# Side-chain substitutions in a minibinder against a bacterial rubrerythrin domain

The binder covers a helical surface of a bacterial rubrerythrin diiron-binding domain-containing protein, where nonpolar side chains lie among lysines and acidic residues. It is a 70-residue minibinder that meets this surface with its first and second helices. All structures and binding outcomes here are computed predictions, and none comes from an experiment.

Target sequence: MPSPNQCSIDMLSTALEMEEKGKAFYQKARGSCRNPQCQEIFSALMEDEVIHTARIKQIHNKLTSGKCWTGDWESIKGFSGDPDLLFRNLAGKGGKKIKAKTTDLEAVDIGLDLESASVKFYQEHRARATDPIEAAFLDQMILEESGHWKALKDTRYYLTDPEGWFMEKERAGLDGV

Starting binder sequence: ESEEEEKIIKDILEKVLRILRFNKKINTKIDDDDIFQLKMIIKSDTGGNPKAYKKLSFLISFLIFYFNNS

Predicted starting complex, target first:
């Protein structure tokens, strides 16, 4: 049955490259960044891309060996499982106003474009998925890549309007208390 | 008719220029990793339209060549 799985194998090959190149970008962005909160968000995204690579490699190896989709990928958990929680931890540790550099904003904007492309890639394949385990994998990848996009969007907000960002996080913290 | 297409092309070119400017500022050249990312962005934003993809791919390859050799 390699023919029915060949679209999945091709998708996973592209996804693997996409995740590895995304990791490479965030590594480059972290190295160029001097803002500590930018450094931490890029590190977290980088680590999450490593987790994604591991999931994709596991499934890819199974399908290329002639095996079927399994749910084993679910055991390879992301950095926090919740990108919003990661960002809140960064925010809770100081709330310092650090002026953004142009390169920090450019890196965040590039990251937003990459994550948007990743979300669209998985969404397109999700629309064609017929195996329910593959569909669940793609749904989870869409969720996690969308979380990456949201974390970068929030980081951009912080870099351009830290006063507004800080006020919103205090308001959200009051609701959580 | 093609006004929507021109907007998509302009938006893609701005994304490409952002990557070029970022790499210039950190003293790195555009490499195969960056080229793969650019191709994924083009495919995503054009919806996989082969004609738009080919047209943008050619233009972007020229810009990368110019940038790396300037």
């Amino acid at each position: 049955m390699p023919s029915p799985n060949q679209c999945s194998i091709d998708m996973l090959s592209t996804a693997l490259e996409m995740e590895e190149k995304g990791k490479a970008f965030y590594q480059k962005a972290r190295g160029s960044c001097r803002n500590p909160q930018c450094q931490e968000i890029f590190s977290a995204l980088m680590e999450d891309e490593v987790i994604h690579t591991a999931r994709i490699k596991q499934i890819h190896n199974k399908l290329t060996s002639g095996k079927c989709w399994t749910g084993d990928w679910e055991s390879i958990k992301g950095f926090s499982g919740d990108p919003d929680l990661l960002f809140r931890n960064l925010a809770g540790k100081g709330g310092k106003k650090i002026k953004a550099k142009t390169t920090d904003l450019e890196a965040v904007d590039i990251g937003l474009d990459l994550e948007s492309a990743s979300v669209k890639f998985y969404q397109e394949h999700r629309a064609r998925a017929t195996d329910p385990i593959e569909a669940a994998f793609l749904d989870q990848m869409i969720l996690e890549e969308s979380g990456h996009w949201k974390a970068l969007k929030d980081t951009r907000y912080y870099l351009t309007d830290p006063e507004g960002w800080f006020m919103e996080k205090e308001r959200a913290g009051l609701d959580g208390v | 008719e093609s006004e929507e297409e021109e907007k998509i092309i302009k938006d893609i070119l701005e994304k490409v220029l952002r990557i070029l400017r970022f790499n210039k500022k950190i003293n790195t050249k555009i490499d195969d990793d960056d080229i793969f990312q650019l191709k994924m962005i083009i495919k995503s934003d054009t919806g996989g339209n082969p004609k738009a993809y080919k047209k943008l791919s050619f233009l972007i390859s020229f810009l990368i060549f110019y940038f790396n050799n300037s």

Each variant is made from the best design so far and compared with it. All substitutions are in the binder.

## The second helix at position 36

Changing phenylalanine 36 to arginine is predicted to be strongly deleterious. The original ring rests against the target's Glu17, Met18 and Lys21, whereas the variant cannot be placed reliably on the target. A flexible, charged side chain is probably a poor replacement for a flat nonpolar face.

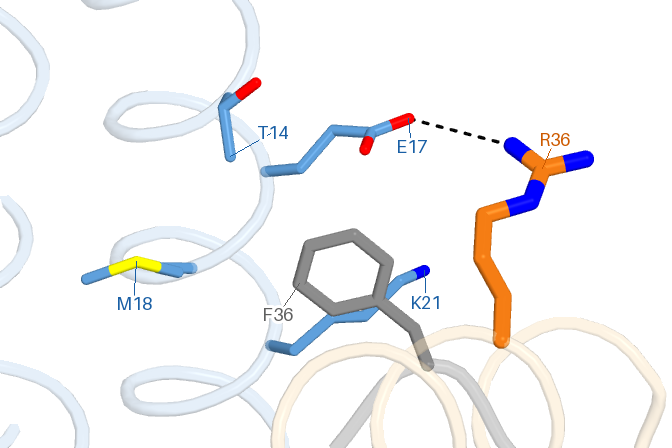
Phenylalanine 36 (gray) to arginine (orange), with the target's Thr14, Glu17, Met18 and Lys21 in blue. The close-ups each come from a single predicted structure, whose polar contacts are dashed; the text goes by what most predictions agree on, which may be fewer bonds.

With phenylalanine 36 to glutamate, computed binding goes down. The binder's position is again uncertain, although an acid could in principle pair with the target's Lys21. Since either charge is unfavorable, loss of the ring is the likely common cause, and Phe36 stays.

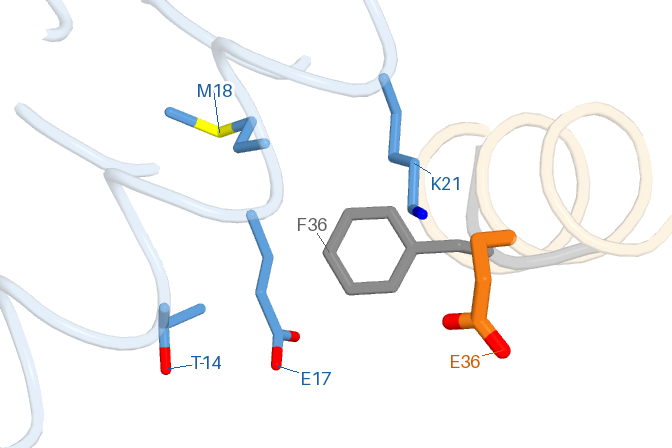
Phenylalanine 36 to glutamate, beside the target's Thr14, Glu17, Met18 and Lys21.

## The first helix and the surroundings of target Lys28

The variant carrying lysine 15 to histidine is predicted to bind worse and is set aside. Lys15 lies against the target's Asp113, while the histidine variant has no dependable placement. Shorter and mostly uncharged, histidine may complement this acid less well.

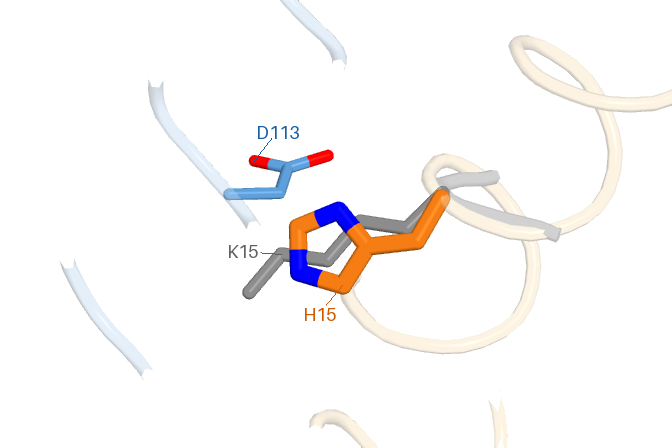
Lysine 15 to histidine, near the target's Asp113.

Changing asparagine 23 to tyrosine is predicted to be beneficial, and this variant becomes the best design so far. A hydrogen bond to the target's Lys28 gives way to packing against the same lysine. Elsewhere, the binder's Lys15 and Asp31 gain salt bridges to the target's Asp113 and Lys28, respectively, while its Ile26 leaves Lys28. The benefit may owe as much to these adjustments as to the ring.

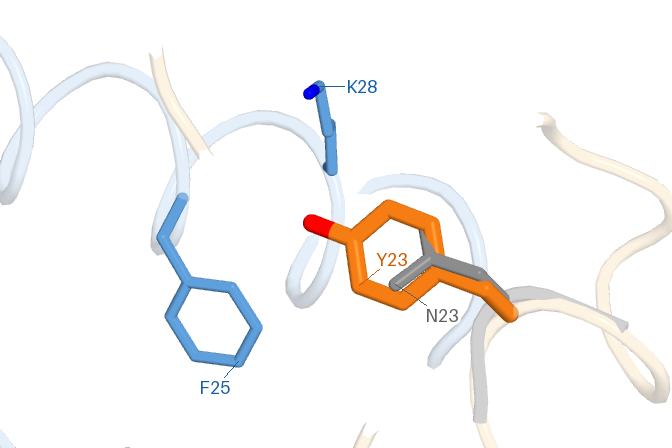
Asparagine 23 to tyrosine, with the target's Phe25 and Lys28.

Together, arginine 18 to lysine, tyrosine 23 to tryptophan and aspartate 33 to glutamate send computed binding sharply down. Beforehand, Arg18 lies along the target's Glu106, Asp109 and Ile110 and pairs with Asp113, Tyr23 rests on its Lys28, and Asp33 pairs with its Lys21. Afterward, no reliable arrangement emerges. The substitutions preserve charge or aromatic character, so shape and reach may matter, but none can be blamed individually and none is kept.

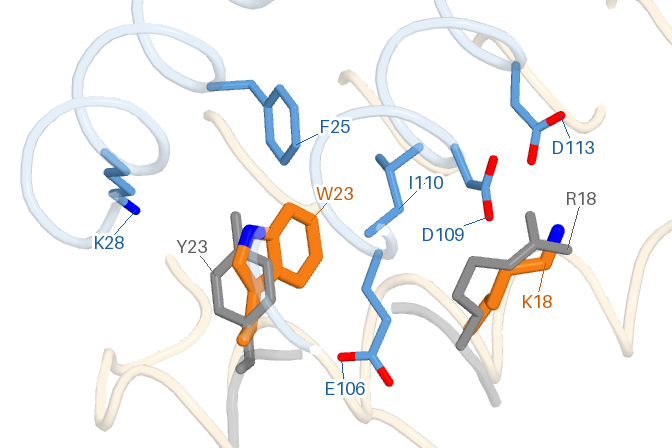
Arginine 18 to lysine and tyrosine 23 to tryptophan, with the target's Phe25, Lys28, Glu106, Asp109, Ile110 and Asp113.

A variant combining phenylalanine 22 to leucine, aspartate 34 to asparagine and glutamine 37 to asparagine is predicted to bind worse. Leu22 retains contact with the target's Thr103, Glu106, Ala107 and Ile110 but misses Phe25, which the binder's Tyr23 now touches. Asn34 only grazes the target's Lys28, where aspartate makes a salt bridge. Asn37 stays against the target's Lys21 and Leu114 and adds a hydrogen bond to the Lys21 backbone. The binder's Arg18 also loses the target's Asp109, Ile110 and Asp113. Any of these losses could contribute, and the set is dropped.

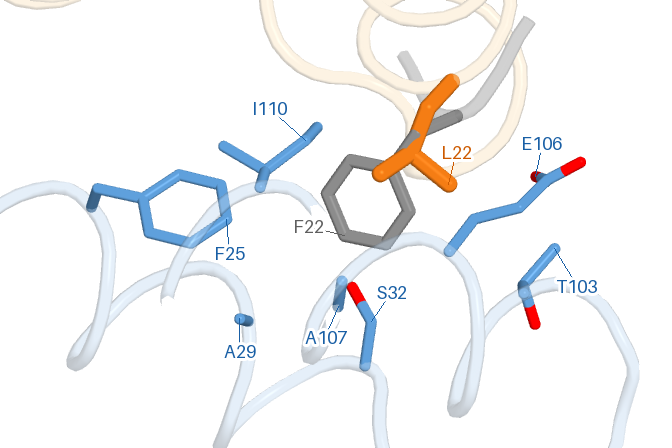
Phenylalanine 22 to leucine, among the target's Phe25, Ala29, Ser32, Thr103, Glu106, Ala107 and Ile110.

Changing tyrosine 23 to threonine is predicted to be neutral. Threonine gives up the packing on the target's Lys28 and finds no lasting partner, while the binder's Phe22 gains the target's Ala29. The ring therefore seems dispensable, although Tyr23 is carried forward.

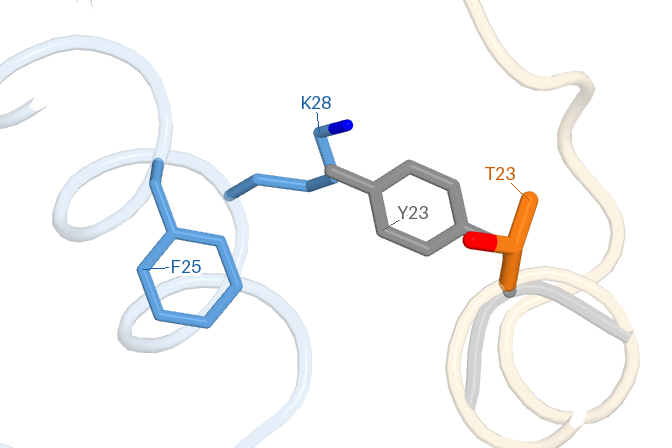
Tyrosine 23 to threonine, near the target's Phe25 and Lys28.

The combination of lysine 15 to arginine, lysine 25 to isoleucine and aspartate 31 to asparagine is predicted to be strongly deleterious. The original residues form salt bridges with the target's Asp113, Glu106 and Lys28, respectively, and Lys25 also packs against the target's Thr103 and hydrogen-bonds to Thr102. The variant has no trustworthy placement and is discarded. Removing the charges at positions 25 and 31 is a plausible cause, though the effects cannot be separated.

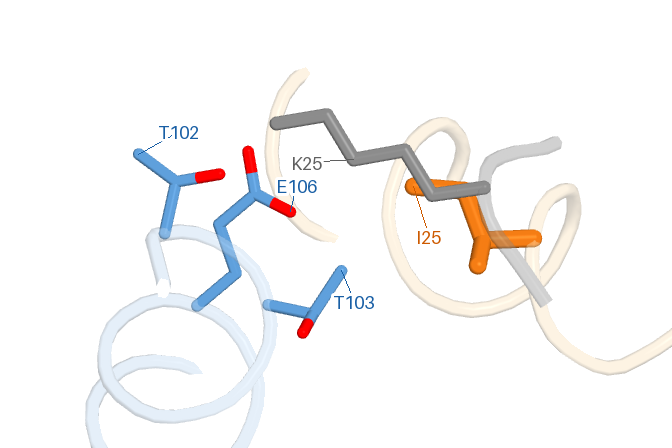
Lysine 25 to isoleucine, with the variant overlaid on the earlier design's pose beside the target's Thr102, Thr103 and Glu106.

Computed binding goes down with tyrosine 23 to isoleucine, so tyrosine stays. Isoleucine loses the target's Lys28, but so does the tolerated threonine, which points to a cause elsewhere. The binder's Ile26 returns to Lys28, its Arg18 leaves the target's Asp109 and Ile110, and its Lys25 loses the hydrogen bond to Thr102. This suggests a less favorable seating of the first helix.

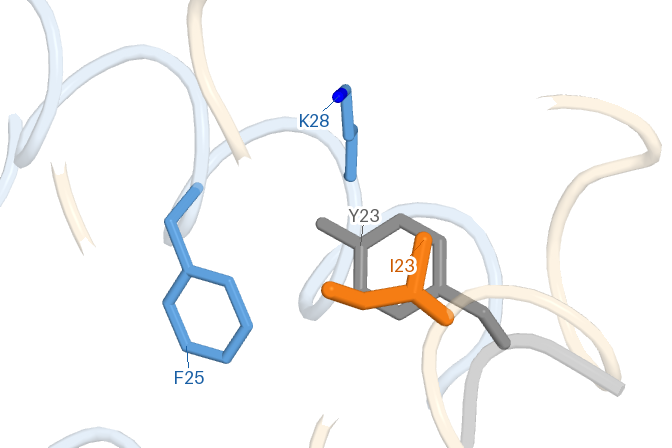
Tyrosine 23 to isoleucine, near the target's Phe25 and Lys28.

## The second helix and the loop before it

The variant with methionine 40 to phenylalanine is predicted to bind better and becomes the best design so far. Methionine touches the target's Phe121, whereas the new ring lies against Met18, Ala117 and Ser118. A broad, rigid side chain probably fills this largely nonpolar patch more completely. The gain comes even though the binder's Arg18 loses the target's Asp109, Ile110 and Asp113.

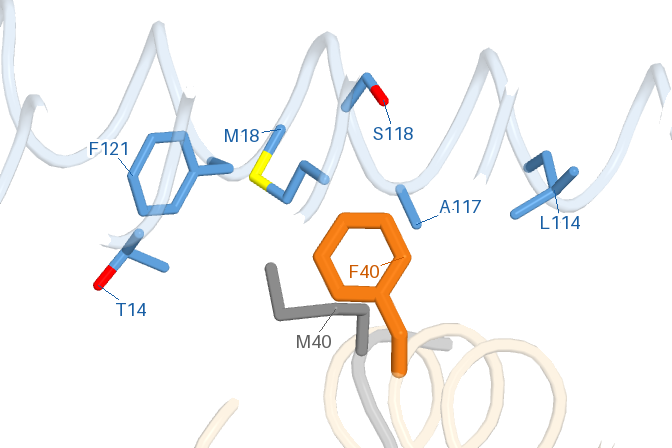
Methionine 40 to phenylalanine, among the target's Thr14, Met18, Leu114, Ala117, Ser118 and Phe121.

In the loop, asparagine 27 to aspartate is predicted to be deleterious and is not retained. Asparagine just brushes the target's Lys28, and aspartate makes no stable contact despite its complementary charge. The binder's Arg18 even recovers the target's Asp109, Ile110 and Asp113, so the contacts do not explain the decline.

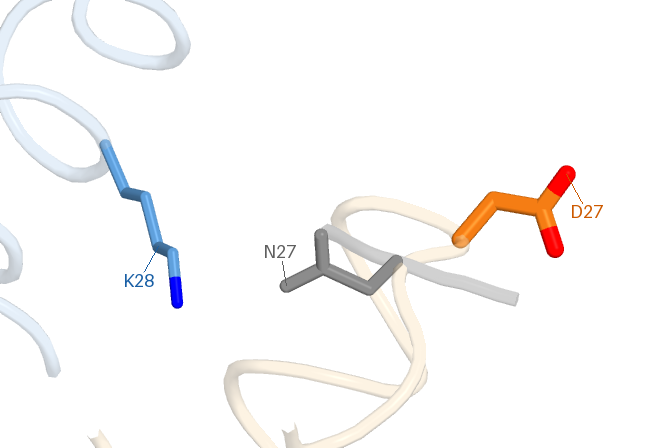
Asparagine 27 to aspartate, near the target's Lys28.

Changing phenylalanine 36 to leucine lowers computed binding greatly. With the ring gone from the target's Glu17, Met18 and Lys21, the binder's position is unresolved. Taken with arginine and glutamate, this suggests that the site needs aromatic size or shape as well as nonpolar character. Phe36 is kept.

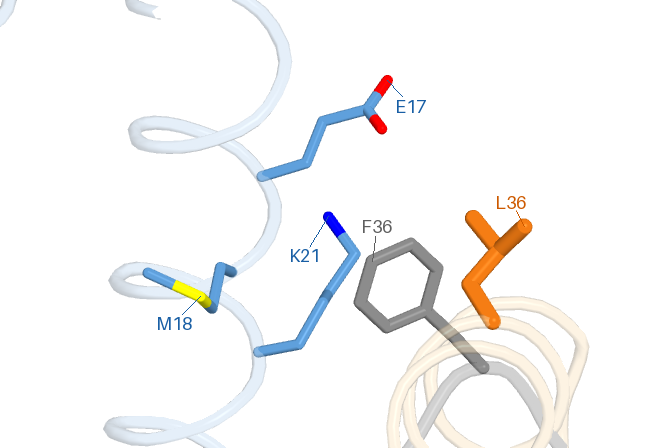
Phenylalanine 36 to leucine, with the target's Glu17, Met18 and Lys21.

Serine 2 to threonine, aspartate 33 to glycine and glutamine 37 to leucine are jointly predicted to be beneficial, giving a new best design so far. Position 2 has no persistent target contact with either side chain. Gly33 gives up the salt bridge to the target's Lys21 and scarcely reaches it. Leu37 loses glutamine's hydrogen bond to the Lys21 backbone, keeps its packing on the target's Lys21 and Leu114, and adds Gly22. The binder's Arg18 gains packing along the target's Glu106, Asp109 and Ile110. Closer nonpolar packing may outweigh the lost polar bonds, but no single substitution can be credited.

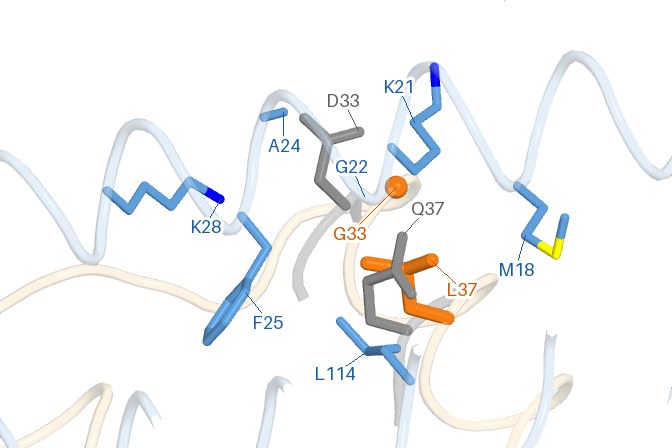
Glutamine 37 to leucine and aspartate 33 to glycine, with the target's Met18, Lys21, Gly22, Ala24, Phe25, Lys28 and Leu114.

Computed binding is essentially unchanged by serine 44 to alanine. Both small residues sit against the target's Ala117, and alanine also touches Lys120. The hydroxyl appears to add little, and Ser44 remains.

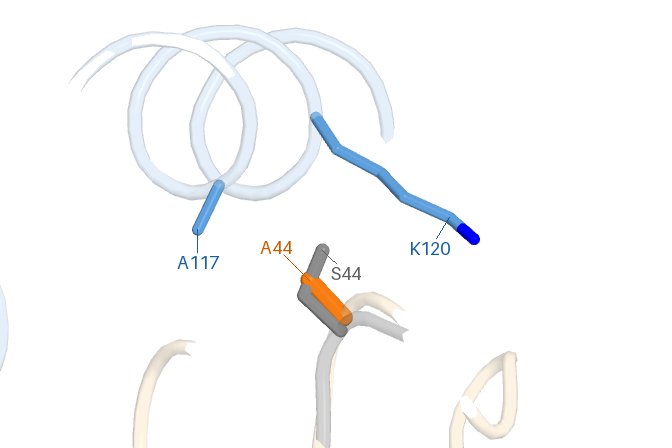
Serine 44 to alanine, beside the target's Ala117 and Lys120.

## The edges of the interface

Shortening isoleucine 30 to valine is predicted to be neutral. Neither side chain at this loop position engages the target steadily, which fits the lack of effect. Ile30 is retained.

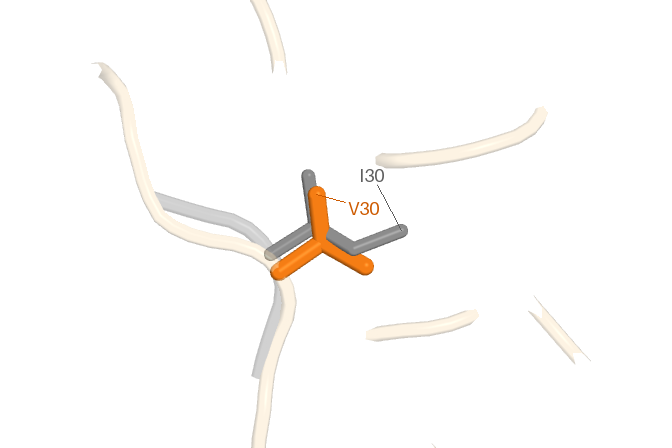
Isoleucine 30 to valine, with no target residue near enough to be shown.

The variant with arginine 21 to lysine is predicted to bind about equally well and is not adopted. Lysine fails to maintain arginine's salt bridge to the target's Glu106, and the binder's Arg18 loses its packing on Glu106, Asp109 and Ile110. These contacts seem to contribute little, perhaps because they are exposed to water.

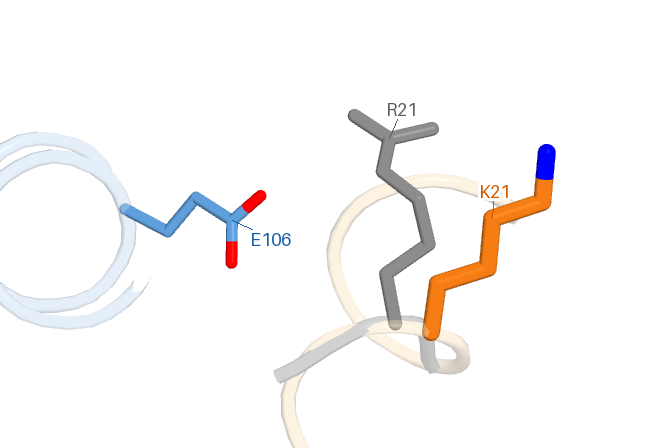
Arginine 21 to lysine, near the target's Glu106.

## The complex and its binding surface

The best design overall carries serine 2 to threonine, asparagine 23 to tyrosine, aspartate 33 to glycine, glutamine 37 to leucine and methionine 40 to phenylalanine. It is predicted to bind far better than the starting design, with a confidently modelled interface.

Final binder sequence: ETEEEEKIIKDILEKVLRILRFYKKINTKIDDGDIFLLKFIIKSDTGGNPKAYKKLSFLISFLIFYFNNS

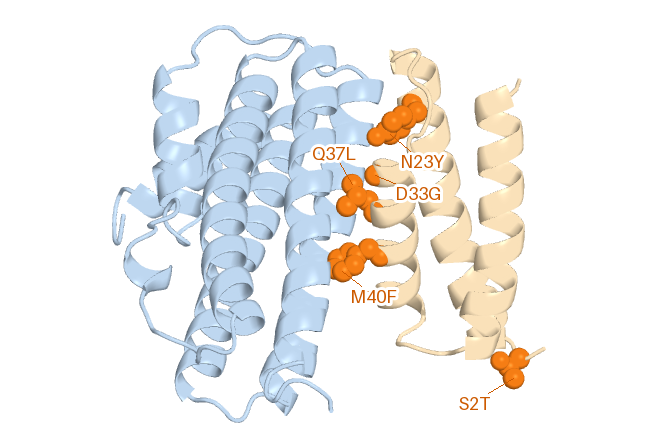
The final complex, with the target in pale blue, the binder in pale orange and side chains that differ from the start as orange spheres.

The predictions favor aromatic side chains on the binder's second helix: Phe36 against the target's Glu17, Met18 and Lys21, and Phe40 against its Met18, Ala117, Ser118 and Phe121. Position 44 accepts serine or alanine, and position 23 tyrosine or threonine. Leu37 on the target's Leu114 and Phe22 on its Phe25 and Ile110 extend the nonpolar contact, although both positions are tested only in combinations.

Around this core, the favored design sets Lys15 and Arg18 against the target's Asp113, Lys25 against its Glu106, and Asp31 and Asp34 against its Lys28. Of these, only Lys15 is tested alone, and the salt bridge from binder position 21 appears optional. The predictions argue against charged residues or leucine at binder position 36, histidine at 15, isoleucine at 23 and aspartate at 27, and they suggest caution in removing several of the flanking charges at once.